Editing a minibinder against a bacterial YodL-like protein

The target is the bacterial YodL-like protein, or possibly one domain of it.

Target sequence: MKRIYVQNGIVFFYGNPAGYLGDGKAVIDCMFQKEELVSFVKEQFLVEPVFRESVYDRLSEGGGVKETAEVSIGEGRRLRIYQLGQDSPIMMRFISLAERKKRGYDRPRREEYVRVYEGEIENYSLEEVWEKYGRRVPEGFQGHVLSISDVVEFADGEASRFFYVEPSGYEEIRF

Starting binder sequence: MKLTIKERTKIVIIKWIKKDERRLKYTAMFMKRYPGDKEFQEALKKYARKLKEEIKYLKKLLKS

Predicted complex (target, then binder):
């Protein structure tokens, strides 16, 4: 009896859906961070394992992967929203820039973040962004609702301005 | 009255705690189901420790 096998792109461990293959990598649930699985994925499929939370939850609970609708209208004023990646420490999340510095995490760096939204925006208004994305996740959003430690980008062509979400508002940053 | 950034973030934190608690339940289930797999047991124990520390920290953060 094989402890680890792949069927229809899903990686099984003891018959449990532990992960899946795609986009040149294997996404494995954080509960299954063991060398046996890492070695299997690297040797059998020549891909790097990436550990994510709630993979088992989604696969075992019968939820399909919903494709996000990408609405690209072309040129113009763009809104982008970034959230800390799942590999970032929990103590880096949901804190002010001052607290982040106190904890020894330098300035927010683009490498620590994942872009979770991109779309067109008519007005560069942080208040409107908060109204739209601070209460619920809109269609095309791949993260949680907008919260402290997120970064908002207002882009117009090659020009961009970046804003860190603070407890009391927004702070413009270099990103 | 609309929620402030701090109040909205507390809702996100609460949801994160609930997710960690659910994942602790799954972790405990696998520990019971596969007691003879020592490497898996160690991986599950390490992950459970991480989840418990996250929950403790996030609960403290909610108080501030």
């Amino acid at each position: 009896m094989k402890r680890i096998y792949v069927q229809n792109g899903i990686v099984f461990f003891y018959g449990n859906p532990a992960g899946y293959l795609g986009d040149g990598k294997a996404v494995i649930d954080c509960m299954f961070q063991k060398e046996e699985l890492v070695s299997f994925v690297k040797e059998q499929f020549l891909v790097e394992p990436v550990f994510r939370e709630s993979v088992y939850d989604r696969l075992s609970e019968g939820g399909g992967v919903k494709e996000t609708a990408e609405v690209s209208i072309g040129e113009g004023r763009r809104l982008r929203i970034y959230q800390l990646g799942q590999d970032s420490p929990i103590m880096m999340r949901f804190i002010s820039l001052a607290e982040r510095k106190k904890r020894g995490y330098d300035r927010p760096r683009r490498e620590e973040y994942v872009r979770v939204y991109e779309g067109e925006i008519e007005n560069y208004s942080l208040e409107e962004v908060w109204e739209k994305y601070g209460r619920r996740v809109p269609e095309g959003f791949q993260g949680h609702v907008l919260s402290i430690s997120d970064v908002v980008e207002f882009a117009d062509g090659e020009a961009s301005r970046f804003f860190y979400v603070e407890p009391s508002g927004y702070e413009e940053i270099r990103f | 009255m609309k929620l402030t950034i701090k109040e909205r973030t507390k809702i996100v934190i609460i949801k994160w705690i609930k997710k960690d608690e659910r994942r602790l339940k799954y972790t405990a289930m696998f520990m019971k189901r596969y007691p003879g797999d020592k490497e898996f047991q160690e991986a599950l124990k390490k992950y459970a420790r991480k989840l418990k520390e996250e929950i403790k920290y996030l609960k403290k953060l909610l108080k501030s």

Every structure and binding effect described here is predicted by computation rather than measured.

Problem 1. How does the starting binder fare with Thr27→Asn in helix 1 and Phe40→Thr in helix 2?

Solution. Affinity is expected to stay about the same, so neither edit is kept. Thr27 only grazes target Met31, whereas Asn27 hydrogen-bonds to target Asn16 and the Tyr14 backbone. Thr40 trades the ring's packing against target Phe13, Phe32 and Lys34 for contact with Met31. The binder shifts, and the gains and losses may cancel.

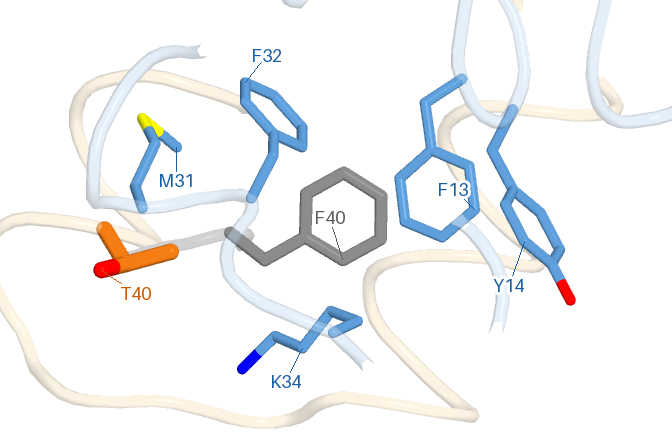
Phe40→Thr, with the old side chain gray, the new one orange, and target residues including Phe13, Met31 and Phe32 blue. Throughout, dashed lines are the polar contacts of just the one model drawn; a bond that most other predictions lack is treated as absent in the text.

Problem 2. What if Phe40→Thr is paired with Tyr26→Phe in helix 1?

Solution. Little change in affinity is expected, and the starting design stays. Tyr26 lies against target Met31, Tyr56 and Asp57 and hydrogen-bonds to Glu61. In the shifted complex, Phe26, lacking the hydroxyl, meets target Asn16 and Met31, while Thr40 just brushes target Gln33. New packing by binder Phe30 and Tyr34 may compensate.

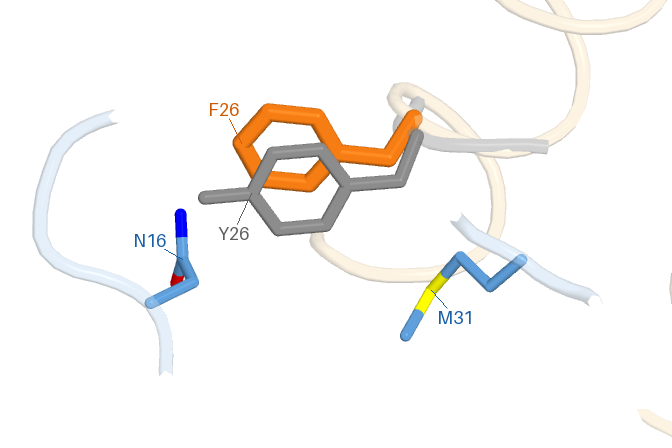
Tyr26→Phe beside target Asn16 and Met31, with the old binder laid onto the new pose.

Problem 3. What follows from Glu54→Pro and Tyr57→Asn, both in helix 2?

Solution. The pair is expected to reduce affinity and is dropped. Both original residues rest on target Ile90, and Tyr57 also contacts target Met91 and hydrogen-bonds to Arg103. The edited binder cannot be placed reliably. Proline may disrupt the helix, or asparagine may be too small to replace the ring.

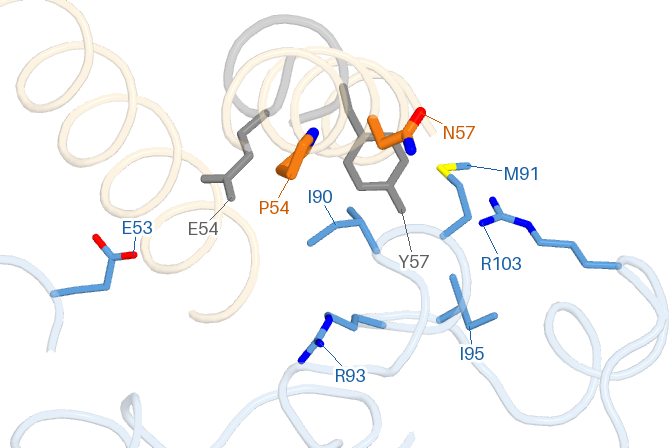
Tyr57→Asn and Glu54→Pro near target Ile90, Met91 and Arg103.

Problem 4. How does a design with Asp37→Glu in the connecting loop and Phe40→Ile compare?

Solution. Its expected affinity is similar, and it is set aside. Asp37 has a hydrogen bond to target Tyr14 and a salt bridge to target Lys34, but the binder moves and neither new residue holds a lasting contact. The contacts do not explain why this costs so little.

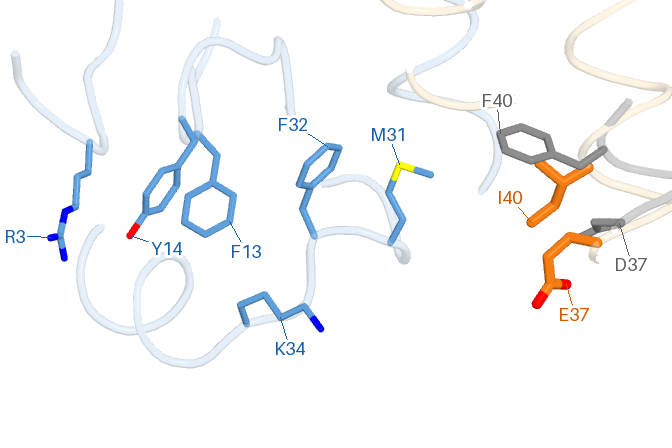
Asp37→Glu and Phe40→Ile with target Phe13, Tyr14, Phe32 and Lys34.

Problem 5. What do Leu3→Phe in the N-terminal loop and Thr9→Asn in helix 1 do?

Solution. They are expected to reduce affinity, so both are discarded. Leu3 hardly reaches target Trp130, but Thr9 fits against target Phe94, Ser147 and Ile148 and hydrogen-bonds to the Ile148 backbone. No dependable arrangement emerges after the edits. Losing threonine's fit is a plausible cause, though the added bulk at position 3 could contribute.

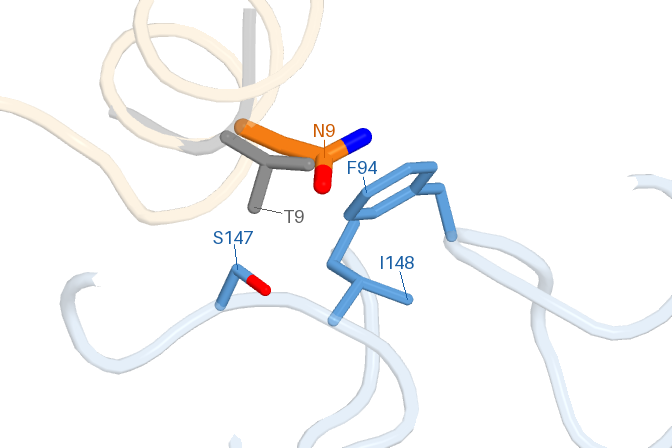
Thr9→Asn among target Phe94, Ser147 and Ile148.

Problem 6. What is the effect of Met29→Arg alone, in helix 1?

Solution. Predicted affinity is essentially unchanged, and methionine stays. Met29 merely skims target Tyr56, and arginine finds no stable partner, suggesting that this position contributes little to the interface.

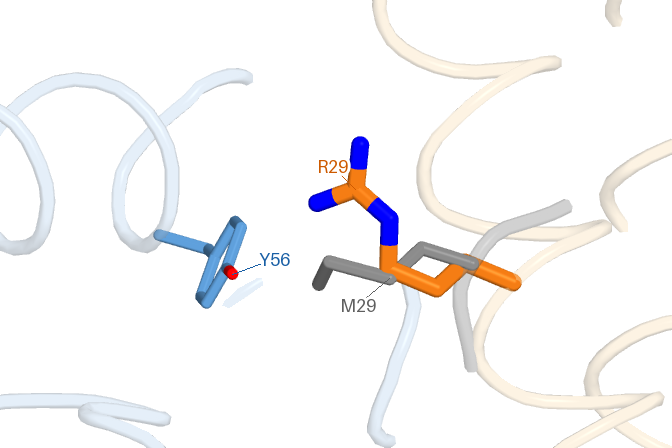
Met29→Arg near target Tyr56.

Problem 7. How does the binder respond to Ile5→Leu in helix 1 together with Tyr57→Val?

Solution. Reduced affinity is expected, and the edits are left behind. Ile5 nestles among target Trp130, Ile148, Val165, Pro167 and Gly169, a largely hydrophobic patch. The new complex is too uncertain to read. Leucine's different branching may fit poorly, or valine may miss the contacts that Tyr57 makes.

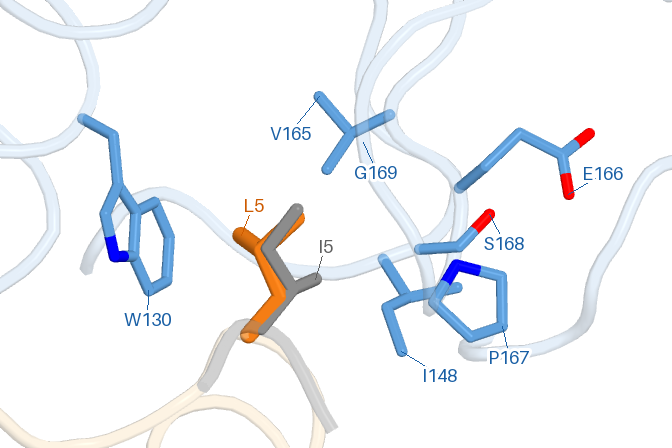
Ile5→Leu with target Trp130, Ile148, Val165 and Pro167.

Problem 8. What about Ile5→Tyr with Phe40→Lys?

Solution. This combination is expected to reduce affinity and is not kept. Again the binder has no trustworthy placement. Tyrosine may crowd the patch that holds Ile5, while lysine would put positive charge near target Lys34, but the two effects cannot be separated.

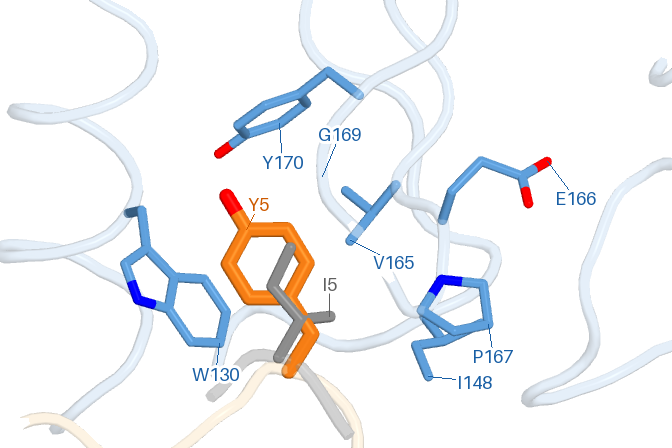
Ile5→Tyr beside target Trp130, Ile148, Val165 and Pro167.

Problem 9. Where do Lys2→Asp in the N-terminal loop and Ile5→Met leave the design?

Solution. Expected affinity is about level, so the start remains the best design so far. Position 2 swaps a glancing contact with target Glu131 for one with Arg135. Met5 keeps target Trp130, Ile148 and Val165, adds Ser147, and loses Pro167 and Gly169. A flexible hydrophobic chain seems an acceptable substitute.

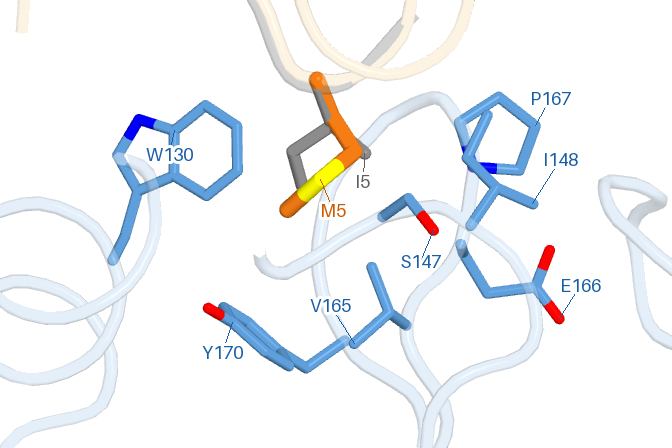
Ile5→Met among target Trp130, Ser147, Ile148 and Val165.

Problem 10. What comes of Val12→Thr in helix 1 and Gln41→Ser in helix 2?

Solution. The pair is expected to enhance affinity, giving a new best design so far. Threonine resembles valine in shape and preserves its packing against target Phe94, His144 and Ser147, while adding a hydrogen bond to Ser147. Position 41 has no persistent target contact before or after, so Thr12 is the likelier contributor, although it is not tested alone.

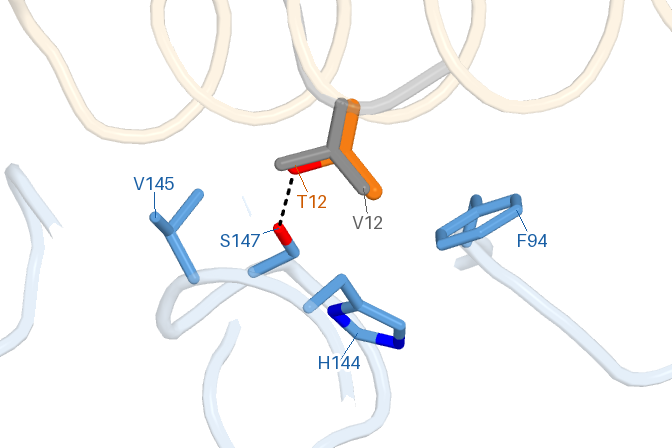
Val12→Thr beside target Phe94, His144 and Ser147.

Problem 11. With Thr12 and Ser41 in place, what does Leu58→Tyr in helix 2 do?

Solution. Enhanced affinity is expected, and Tyr58 is carried forward. Like leucine, it lies against target Ile90 and Phe94, but it also hydrogen-bonds to target Arg93, which gains a salt bridge with binder Glu54. Binder Trp16 loses its packing against those three target residues. Tyrosine appears to suit a hydrophobic surface with a polar rim.

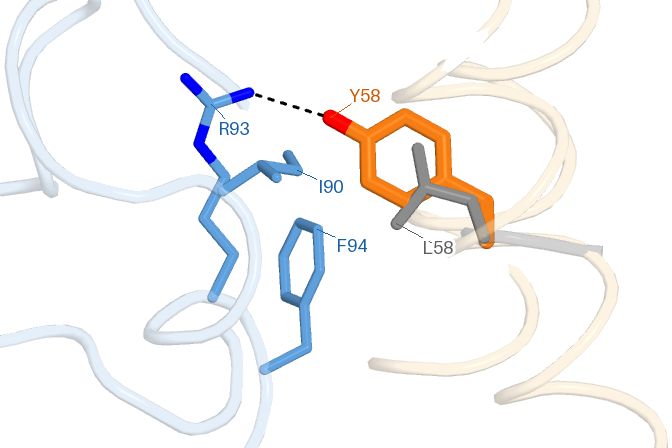
Leu58→Tyr with target Ile90, Arg93 and Phe94.

Problem 12. How do Ala43→Glu and Glu54→Asp, both in helix 2, affect the best design so far?

Solution. Together they are expected to reduce affinity, and neither is retained. Position 43 scarcely meets target Gln33 either way. Asp54 still touches target Ile90 and remains near the like charge of target Glu53, but loses the salt bridge to Arg93. The shorter acid may keep the repulsion while falling short of its partner.

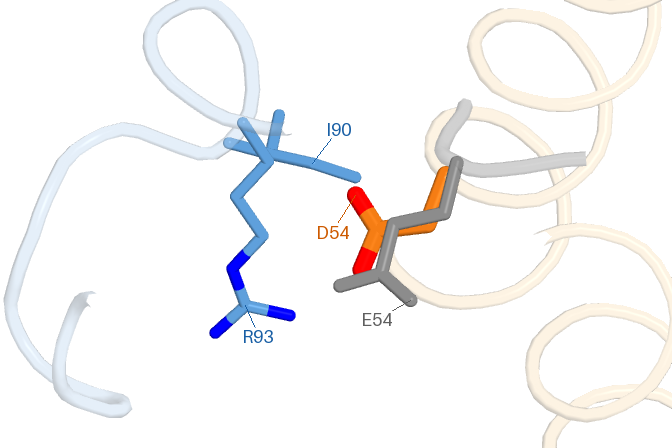
Glu54→Asp near target Ile90 and Arg93.

Problem 13. What happens with Lys2→Asn and, in helix 1, Lys6→Asp?

Solution. Predicted affinity falls, so both lysines stay. In the best design so far, Lys2 forms salt bridges with target Glu127 and Glu131, which asparagine loses. Lys6 leans on target Pro167, which the shorter aspartate only brushes. Design 9 tolerates losing Lys2, hinting that position 6 matters, but Lys2 has no such bridges in that comparison.

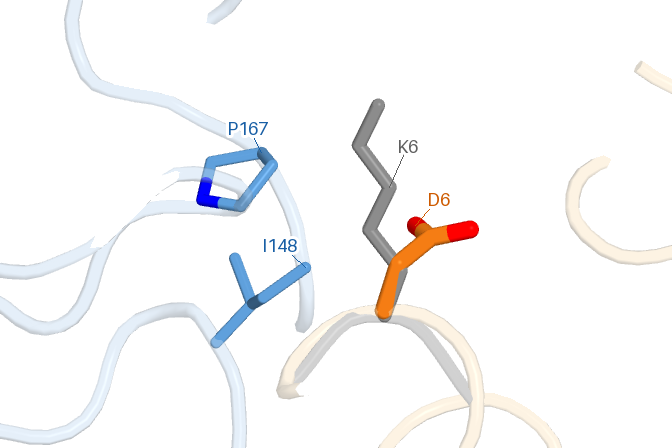
Lys6→Asp beside target Ile148 and Pro167.

Problem 14. How does the design fare with Lys19→Glu in helix 1 and Tyr34→Phe in the connecting loop?

Solution. These edits are expected to reduce affinity sharply and are rejected. Reversing the charge at position 19 removes a salt bridge to target Glu53 and may create repulsion. Phe34 loses tyrosine's hydrogen bond to target Asn16 and its packing against Tyr14. The binder shifts, leaving both new residues with only faint contacts, and either edit could be responsible.

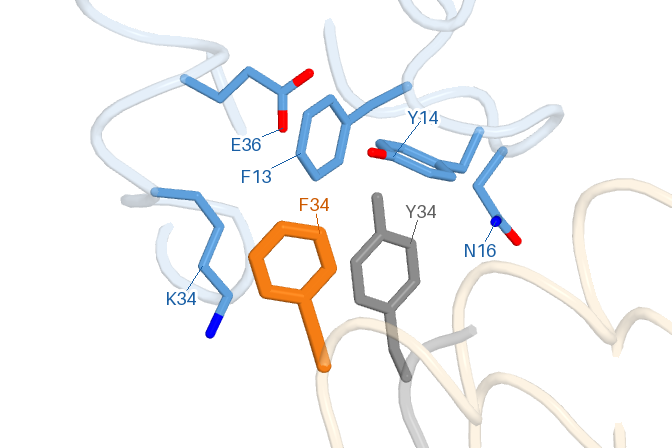
Tyr34→Phe with target Tyr14, Asn16 and Lys34.

Problem 15. What results from Trp16→Glu and Arg23→Tyr, both in helix 1?

Solution. The pair is expected to enhance affinity greatly, and both edits join the best design so far. Arg23 forms salt bridges with target Asp29, Glu53 and Asp57 and touches Met31. Tyr23 instead fits against target Asp29, Met31, Ser54 and Asp57, hydrogen-bonding to Asp29 and the Asp57 backbone. Glu16 gives up tryptophan's contact with target His144 and sits near the like charge of target Glu53. The ring's close fit is an appealing explanation, but this design cannot assign the credit.

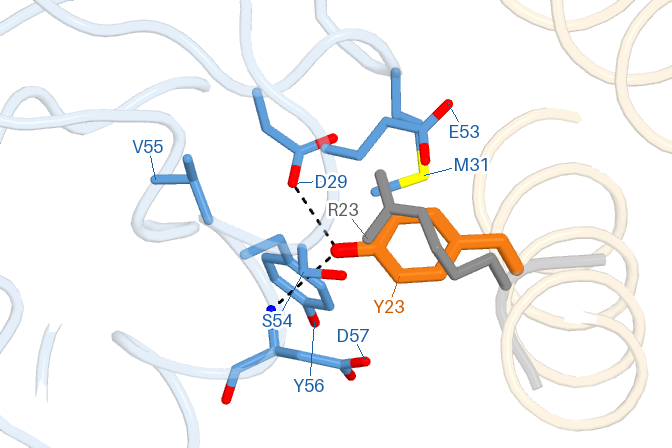
Arg23→Tyr among target Asp29, Met31, Ser54 and Asp57.

Problem 16. What does Glu16→Phe do on its own?

Solution. It is expected to reduce affinity, so Glu16 remains. Phenylalanine removes the apparent repulsion with target Glu53 and packs against target Phe94 and His144, so its own contacts do not explain the result. The cost may be indirect, since binder Glu54 and Tyr57 both lose contacts with target Arg93.

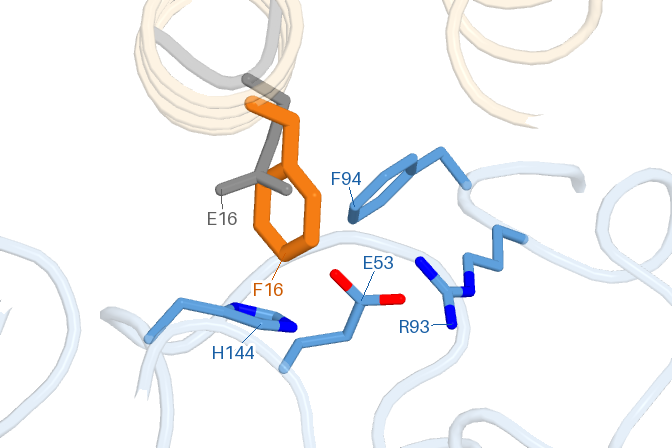
Glu16→Phe near target Glu53, Arg93, Phe94 and His144.

Problem 17. How does Lys19→Arg compare?

Solution. No appreciable change in affinity is expected, and lysine is retained. Arginine preserves the salt bridge to target Glu53, packs against that residue, and adds a hydrogen bond to target Ser54. The shared positive charge may matter more than the extra contacts.

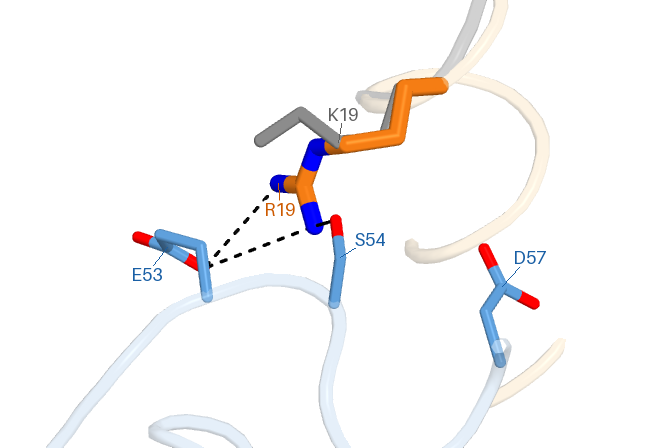
Lys19→Arg with target Glu53, Ser54 and Asp57.

Problem 18. What is the effect of Ile5→Ser with Glu16→Gln?

Solution. The edits are expected to reduce affinity and are not adopted. Ser5 keeps target Trp130 and Pro167 and hydrogen-bonds to the Glu166 backbone, but loses Ile148, Val165 and Gly169. Neutral Gln16 only grazes target Glu53, Phe94 and His144. Lost hydrophobic packing may outweigh the new bond, though replacing Glu16 could also cost something.

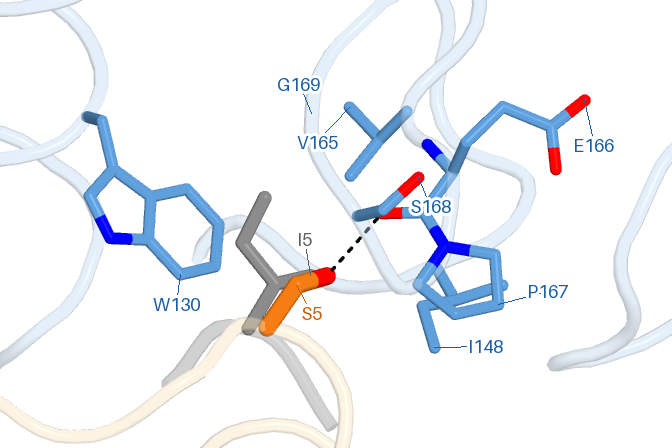
Ile5→Ser beside target Trp130, Ile148, Glu166 and Pro167.

The best design overall is design 15, which carries Val12→Thr, Trp16→Glu, Arg23→Tyr, Gln41→Ser and Leu58→Tyr. Together these edits are expected to enhance affinity greatly over the start, and the interface is predicted with confidence.

Final binder sequence: MKLTIKERTKITIIKEIKKDERYLKYTAMFMKRYPGDKEFSEALKKYARKLKEEIKYYKKLLKS

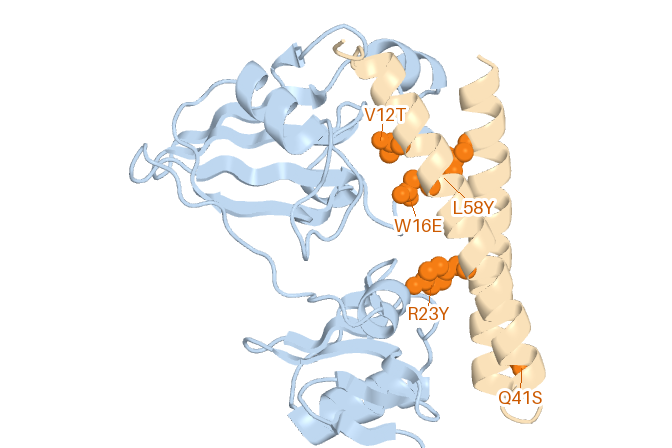
The whole final complex, with the target pale blue, the binder pale orange, and side chains that differ from the start as orange spheres.

Along helix 1, the predictions favor a medium-sized hydrophobic residue, isoleucine or methionine, at position 5, against target Trp130, Ile148 and Val165. They favor threonines at 9 and 12, which combine packing with hydrogen bonds around target Ser147 and Ile148, and a positive charge at 19, facing target Glu53. Tyr23, against target Asp29, Met31 and Asp57, is favored in company with binder Glu16. Along helix 2, the preferred set is Glu54, Tyr57 and Tyr58, which cover target Ile90, Met91 and Phe94 while bonding to Arg93 and Arg103. Each improved design introduces a hydroxyl-bearing side chain that both packs and hydrogen-bonds.

The predictions argue against phenylalanine at binder position 16. With less certainty, because the edits come in pairs, they also disfavor serine or tyrosine at 5, asparagine at 9, an acid at 6 or 19, losing the hydroxyl at 34, proline or aspartate at 54, and a small residue at 57. Binder positions 26, 27, 29, 37 and 40 each tolerate some change, but none of the designs edited there enhances predicted affinity.